# Fitting a nanobody to a bacterial pseudouridine synthase

A lysine stood out at this site on the target, a bacterial pseudouridine synthase. With a hydrocarbon stem and a charged tip, it offered a binder both packing and hydrogen bonding, near a stretch of strand, loop and helix rich in nonpolar side chains. Every structure and binding outcome here came from computation, and none from experiment.

Target sequence: MNPDNQKRYDIIYEDEHIFIINKPSGILVVPTPKGETNTLTDLLNQELDRRGALANAYPCHRIDRETSGLIIYAKGKSIQDAMMEQFKKHLVKKTYIAFVHGAVRKNSDTLQGNVYNKKKRKREFMITKFKVLERRKDFTIVEVKPVTGRTNQIRIHFKGLGHPLVGESVYAFRKDFKLRFKRVALHAKALEFNHPVTGKRMNFNLPLPDDMVNFIQK

Starting nanobody: QVQLVESGGGLVQPGGSLRLSCAASGFRHFLLLVNYMGWFRQAPGQGLEAVAAINQSENQIYYADSVKGRFTISRDNSKNTLYLQMNSLRAEDTAVYYCAASRSTNIRDLYDADYWGQGTLVTVSS

Backbone model:
């Protein structure tokens, strides 16, 4: 047995009803149709089993495999339903940090429209607000607030803007970008929502993960 | 380069109060780099002791048992400044106080913080 203090994820907050988790990049929230194991949901439920807990953990939303950062889990189906109602009502506010190739011209904008999602083979309405934090030589650091929550929405919108995310392998239109990163430079930095039982407005913020920090400090 | 600079130390009588400040500078978007900030102290001939810590969201706050009820940590993220209000000071609070900041979401990693200040001396003496 390896005595290893390093976890695949961090629990940022926990009470009787919810978890707030800091997901590392490279792990799925739930399996794809390929049936992957050791997803974040599996790992969290293994931890609950180890504790002897009777309730299972259910994700209240998803972030992509290669996206890092904050995610909400419910302890039980009724709590999950309450949280998903908040997502439907746009009561959950999400803030991401992204590194995008090139110099984004506008300091802020709202990207919207019906966009064809090749993975789902259908058109989806997407709204993404962004604000430029800093323009660097070959990339821009942007604060991104998606209004809708469609699969790969941020990545799709920034490709369409002509500024794909640094590290992008799926939603890139050119091969001549020189910056390299081992994953999509996208981090779920902040969440704001109402506690599903008490109604208290909750706010969680994270710094960038080590790989993104190292990237901007060079 | 991120820099942390402490201020507010000095000589104070037992039972008195001091307010320490720690200003962060050198990087425009400090909150992208740092989660936990905290105060450590080192009395003469002693090891480094964690005093108090607070995360970026201000919803995870730690105090050493020796200072609970007497010290209050706070931060102003708009000014990138950390504070320590020290009340009911005792002779054993005499130490150099250091500001520290860490990227980690784990408070224990604050002992290996990414950024440290130079320290400010607090002397509690009659």
């Amino acid at each position: 047995m390896n005595p290893d203090n390093q976890k695949r994820y961090d629990i940022i907050y926990e009470d009787e009803h919810i978890f707030i988790i800091n997901k590392p990049s490279g792990i799925l929230v739930v399996p794809t149709p390929k049936g992957e194991t050791n997803t974040l949901t599996d790992l969290l439920n293994q931890e609950l089993d180890r504790r002897g807990a009777l309730a299972n953990a259910y994700p209240c939303h998803r972030i992509d495999r290669e996206t890092s950062g904050l995610i909400i889990y419910a302890k039980g189906k009724s709590i999950q339903d309450a949280m998903m109602e908040q997502f439907k009502k746009h009561l959950v506010k999400k803030t991401y940090i992204a590194f995008v190739h090139g110099a984004v011209r506008k300091n802020s904008d709202t990207l919207q429209g019906n966009v064809y999602n090749k993975k789902k083979r259908k058109r989806e309405f997407m709204i993404t607000k962004f604000k430029v934090l800093e323009r660097r030589k070959d990339f821009t650091i942007v604060e991104v607030k998606p209004v809708t929550g469609r699969t790969n929405q941020i990545r799709i919108h920034f490709k369409g803007l002509g500024h794909p995310l640094v590290g992008e392998s799926v939603y890139a239109f050119r091969k001549d970008f020189k910056l390299r990163f081992k994953r999509v430079a996208l981090h779920a930095k902040a969440l704001e929502f109402n506690h599903p039982v008490t109604g208290k407005r909750m706010n969680f913020n994270l710094p960038l993960p080590d790989d993104m920090v190292n990237f901007i400090q060079k | 380069q991120v820099q942390l600079v402490e201020s507010g130390g000095g000589l104070v009588q037992p039972g008195g109060s001091l307010r320490l400040s720690c200003a962060a500078s050198g990087f425009r978007h400090f909150l992208l780099l740092v989660n936990y900030m905290g105060w450590f102290r080192q009395a003469p001939g002693q090891g480094l002791e964690a005093v108090a810590a607070i995360n970026q969201s201000e919803n995870q706050i730690y105090y050493a048992d020796s200072v609970k009820g007497r010290f209050t940590i706070s931060r102003d993220n708009s000014k990138n400044t950390l504070y320590l209000q020290m009340n009911s000071l005792r002779a054993e609070d005499t130490a150099v106080y250091y500001c520290a900041a860490s990227r980690s979401t784990n408070i224990r990693d604050l002992y290996d913080a990414d950024y440290w200040g130079q320290g400010t001396l607090v002397t509690v003496s009659s």

Residues are numbered sequentially along each chain, without an antibody numbering scheme. Each trial made one or more swaps in the best design so far, which at first was the starting nanobody.

## Around Lys189 and the helix

The first trial made Q56N in CDR2. The binder's Gln56 had hydrogen-bonded to target Lys189 and rested against Asn205. The predicted affinity with Q56N trailed that of the starting design, and the swap was dropped. The variant could not be placed reliably on the target. Asparagine keeps the amide but is one methylene shorter, so it may have offered too little reach or nonpolar surface.

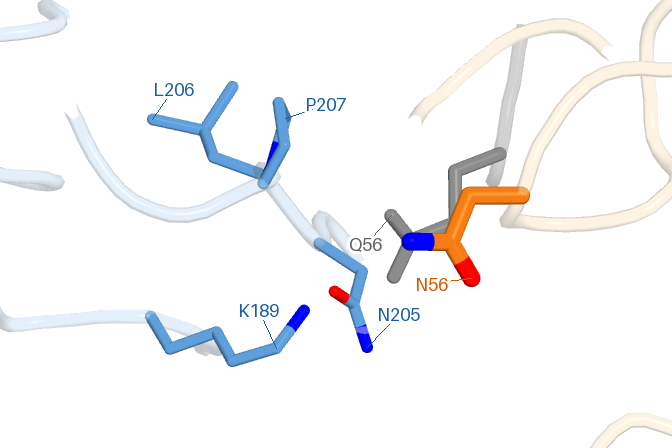
Q56N beside target Lys189 and Asn205, with the old side chain in gray, the new one in orange and target residues in blue. Throughout, dashed lines are the polar contacts of just the one model drawn; the text counts only contacts that most of the models share.

L33F+R103L changed two binder residues that leaned on Val213 of the target's helix, with Arg103 also forming a salt bridge to Asp210. The sequence containing this pair was predicted to bind far more loosely and was set aside. No dependable binding geometry emerged. Leucine cannot form the salt bridge, and phenylalanine might have crowded the helix, but the trial did not separate these possibilities.

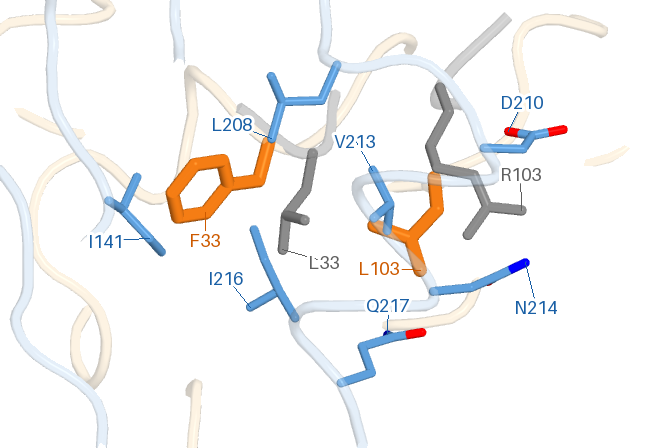
L33F+R103L near target Asp210, Val213 and Ile216.

L31G+R103S replaced the same arginine along with binder Leu31, which only grazed target Lys189, Leu206 and Pro207. The call for this pair was that predicted binding went down, so the starting design stayed. The new contacts were uncertain. Both trials that removed Arg103 had lost ground, which suggested that its charge was useful, although each carried a second swap.

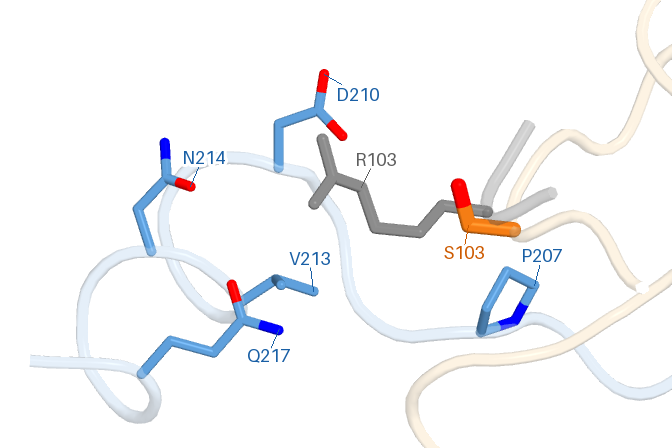
R103S near target Pro207, Asp210 and Val213.

## CDR1 against the strands and loop

In the trial of L32F, the original binder leucine lay against target Ile97, Lys189 and Leu208, and shared a backbone-to-backbone hydrogen bond with Leu208. Next to the starting design, the L32F variant was predicted to bind better, and it became the best design so far.

Phe32 kept all those contacts and also reached target Leu133 and Ile141. The larger ring probably filled this hydrophobic patch more completely. Elsewhere, binder Arg28 gained packing and a salt bridge with target Glu134, and binder Arg103 met Pro207. Two hydrogen bonds disappeared, from binder His29 to the Leu133 backbone and from binder Tyr115 to Gln217.

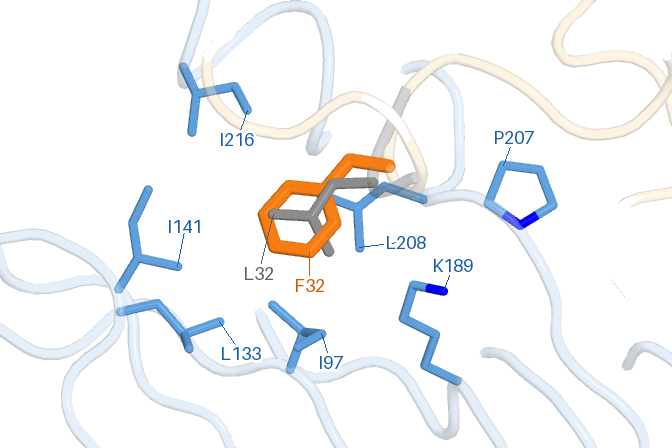
L32F among target Ile97, Leu133, Ile141, Lys189 and Leu208.

N35V replaced a binder asparagine that sat against target Pro207. From what the model said, N35V likely diminished binding greatly, and it was not kept. The complex was too uncertain for its contacts to be read. Valine branches at the beta carbon and has no polar group, so either its shape or its chemistry could have been at fault.

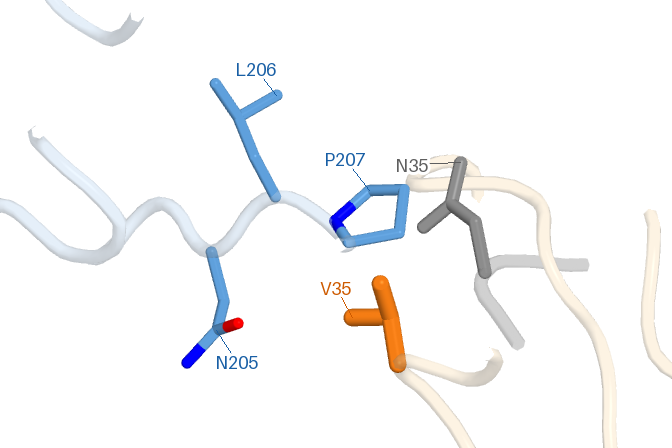
N35V beside target Asn205, Leu206 and Pro207.

F32V+Q56I altered both the binder's ring in the hydrophobic patch and its glutamine touching target Lys189 and Asn205. When this pair went into the binder, predicted affinity fell sharply, and the L32F design remained the best so far. No trustworthy arrangement was found. Valine, smaller even than the original leucine, plausibly left the patch underfilled, though Ile56 may have contributed.

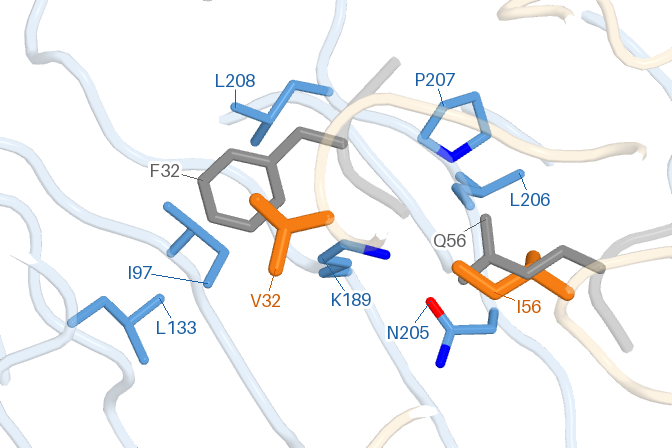
F32V+Q56I with target Ile97, Leu133, Lys189, Asn205 and Leu208.

N35T returned to the binder asparagine lying on target Pro207. The computed affinity conferred by N35T trailed that of the best design so far, so Asn35 stayed.

Thr35 only brushed target Asn205, Leu206 and Pro207. Binder Ser57 lost its hydrogen bond to the Asn205 backbone, and binder Arg103 lost its packing against Pro207 and Val213, while binder Phe27 and Phe32 gained helix contacts. Threonine and valine are both beta-branched, so that shape seemed poorly suited here. Threonine's polarity may explain its smaller loss.

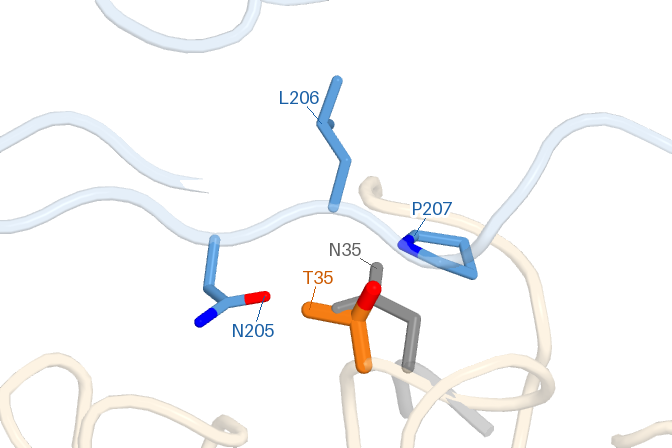
N35T beside target Asn205, Leu206 and Pro207.

## CDR2 along the strand at Asn205

N59F removed the binder amide that hydrogen-bonded to the backbone of target Asn203. The sequence containing N59F was modelled as binding with about the same tightness, and the swap was not carried forward. Phe59 lay against target Met202 and Phe204, while binder Ser57 picked up Phe204 and binder Phe32 picked up Ile216. The added packing apparently offset the missing hydrogen bond.

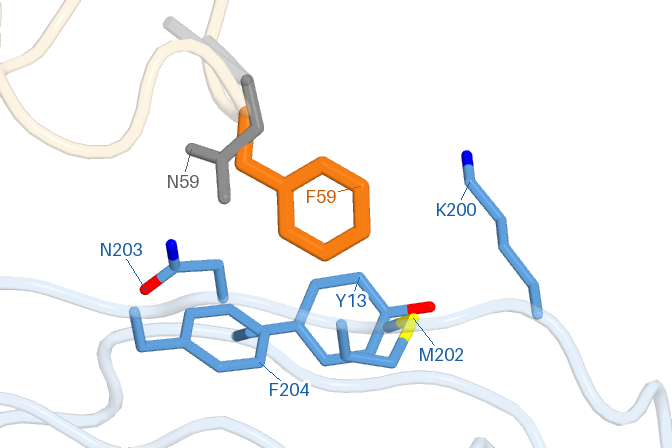
N59F near target Met202, Asn203 and Phe204.

Q56L+Q60W exchanged two binder glutamines: Gln56, which contacted target Lys189 and Asn205, and Gln60, which scarcely reached target Ile12. Here the call was that predicted binding went up, and both swaps joined L32F in the best design so far.

Leu56 gave up the hydrogen bond and nestled against target Asn205 and Leu206, whereas Trp60 found no lasting contact with the target. Binder Phe27 gained contacts with Ile216 and Gln217, and the backbone of binder Leu31 now hydrogen-bonded to Lys189. Binder Arg103 stopped packing against Pro207 and Val213, and binder Thr105 left Ile12. Leucine's nonpolar fit was the more obvious explanation, but an indirect effect of Trp60 could not be excluded.

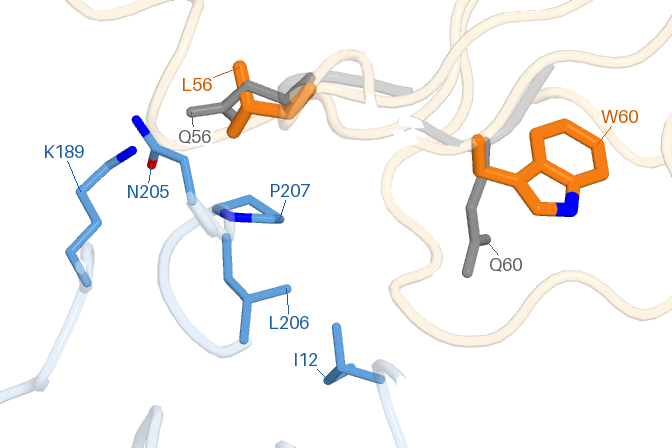
Q56L+Q60W with target Ile12, Lys189, Asn205 and Leu206.

## CDR1 at the helix and the lysine

F27M replaced the binder ring resting on target Ile216 and Gln217. Compared with the best design so far, the F27M variant was expected to bind worse, and Phe27 was retained. Met27 touched Gln217 but not Ile216. Binder His29 gained packing with Glu134, and binder Ser57 lost it with Phe204. A broad, rigid ring probably covered this part of the helix better than a flexible chain did.

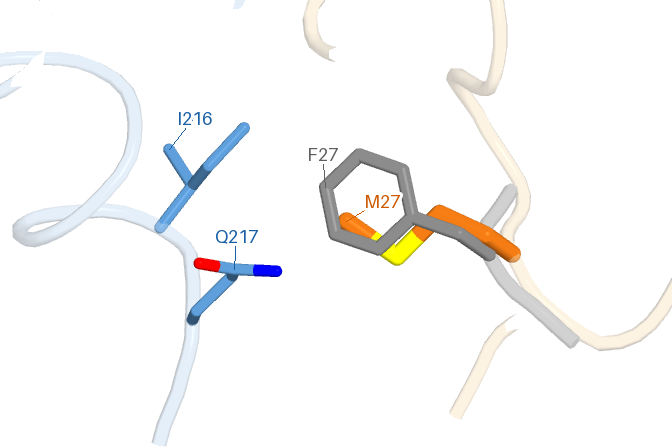
F27M beside target Ile216 and Gln217.

L31I changed the binder residue whose backbone hydrogen-bonded to target Lys189. According to the model, L31I likely had little effect on binding, and Leu31 stayed. Ile31 made the same bond, and binder Leu56 added a contact with Pro207. A contact made through the main chain presumably depended little on which of these two isomers was present.

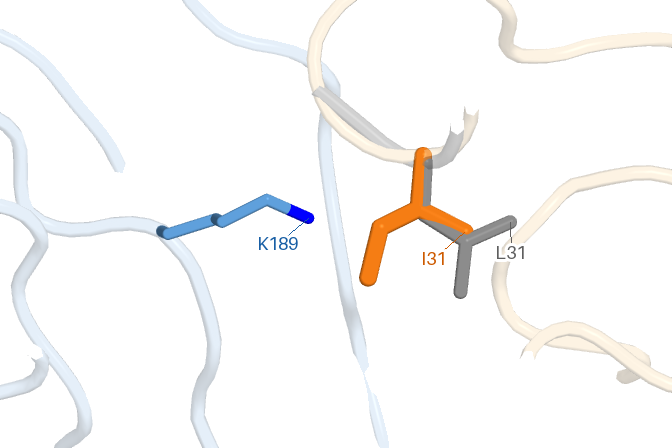
L31I beside target Lys189.

## The strands facing CDR2 and CDR3

S57H replaced a binder serine that touched target Phe204 and hydrogen-bonded to the Asn205 backbone. With S57H in the binder, computed affinity fell steeply, and the swap was discarded. The variant had no reliable placement. An imidazole ring was probably too bulky for a spot where a small hydroxyl approached the target's main chain.

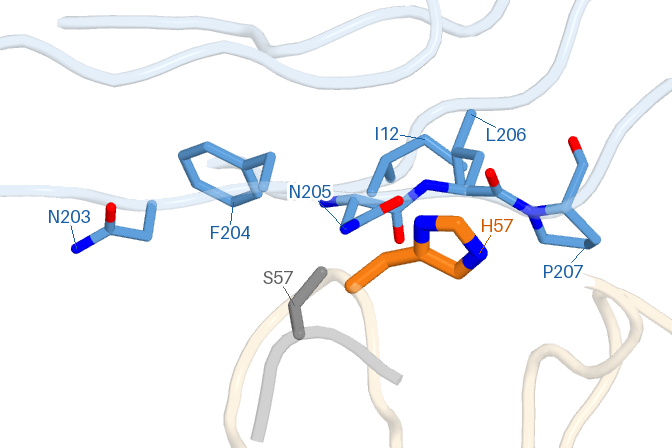
S57H, with the variant laid onto the earlier design's pose, near target Asn203, Phe204 and Asn205.

T105V, in CDR3, changed a binder threonine that by now hydrogen-bonded to target Asp10 and lay against Leu206 and Pro207. The predicted affinity conferred by T105V exceeded that of the best design so far, and the swap was kept.

Val105 packed against target Asp10 and Leu206, with neither the hydrogen bond nor the Pro207 contact, so the contacts alone did not explain the gain. Valine has nearly the shape of threonine, with a methyl in place of the hydroxyl, and it may have been easier to shield from water beside Leu206.

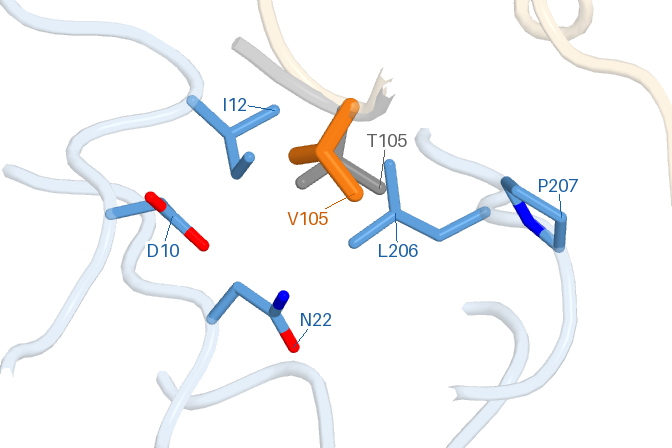
T105V near target Asp10, Leu206 and Pro207.

S57G+N59L replaced the two binder side chains that hydrogen-bonded to the target backbone at Asn205 and Asn203, respectively. The sequence containing these swaps was predicted to bind much more loosely and was not adopted. Its contacts could not be assigned with confidence. Neither new residue could supply a side-chain hydrogen bond, and glycine may also have loosened CDR2.

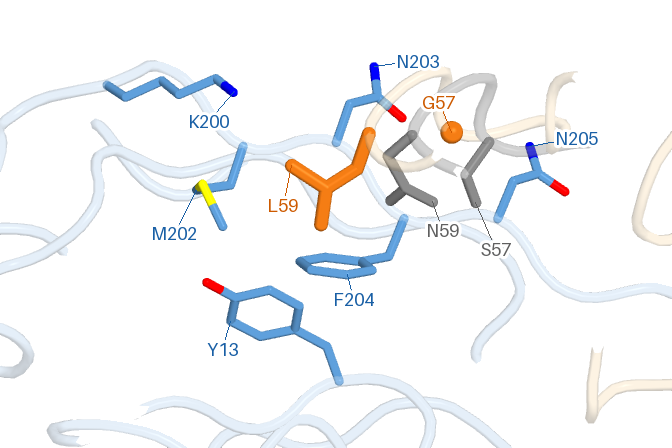
S57G+N59L along target Met202, Asn203, Phe204 and Asn205.

S57T+N59W changed the same two binder residues on the target's strand. Next to the best design so far, this variant bound far worse in the prediction, so Ser57 and Asn59 remained. No convincing complex emerged. Threonine kept a hydroxyl, but its extra methyl or the large tryptophan could have crowded the strand. The earlier tolerance of Phe59 and the loss with His57 pointed toward position 57, without proving it.

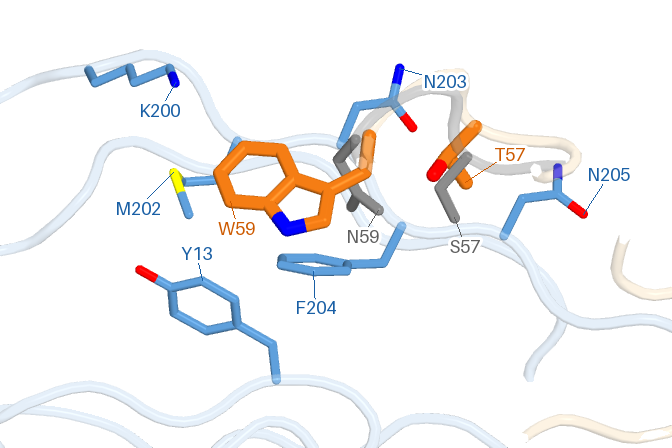
S57T+N59W along target Met202, Asn203, Phe204 and Asn205.

## The interface as a whole

The best design overall carried L32F+Q56L+Q60W+T105V. It was predicted to bind far better than the starting nanobody, and its interface was modelled with confidence.

Final nanobody: QVQLVESGGGLVQPGGSLRLSCAASGFRHFLFLVNYMGWFRQAPGQGLEAVAAINLSENWIYYADSVKGRFTISRDNSKNTLYLQMNSLRAEDTAVYYCAASRSVNIRDLYDADYWGQGTLVTVSS

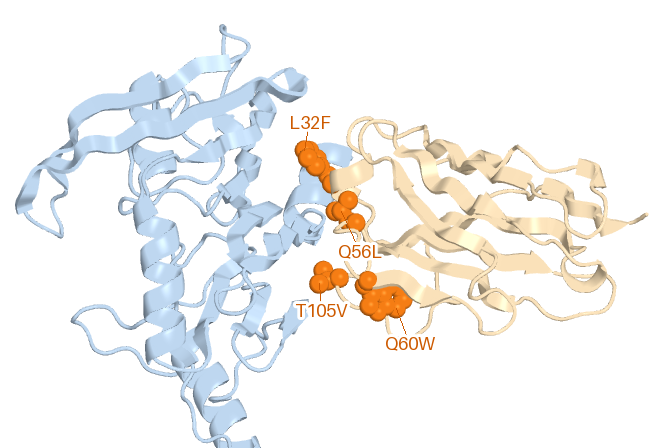
The final complex, with the target in pale blue, the binder in pale orange and the side chains that differ from the start as orange spheres.

In CDR1, the predictions favored aromatic rings at two binder positions: Phe32 in the patch formed by target Ile97, Leu133, Ile141, Lys189, Leu208 and Ile216, and Phe27 on the helix. Beside target Leu206 they favored nonpolar side chains, with valine at binder position 105 and leucine at 56, although the leucine was tested only together with Trp60.

The favored design also kept polar binder residues: Asn35 against target Pro207, Ser57 bonded to the Asn205 backbone, and Arg28 and Arg103 paired with target Glu134 and Asp210. Binder position 31 tolerated isoleucine, and position 59 tolerated phenylalanine.

The predictions argued against methionine at binder position 27, beta-branched residues at 35, asparagine at 56 and histidine at 57. On the weaker evidence of paired swaps, they also discouraged shrinking Phe32, removing Arg103, or replacing Ser57 even with glycine or threonine.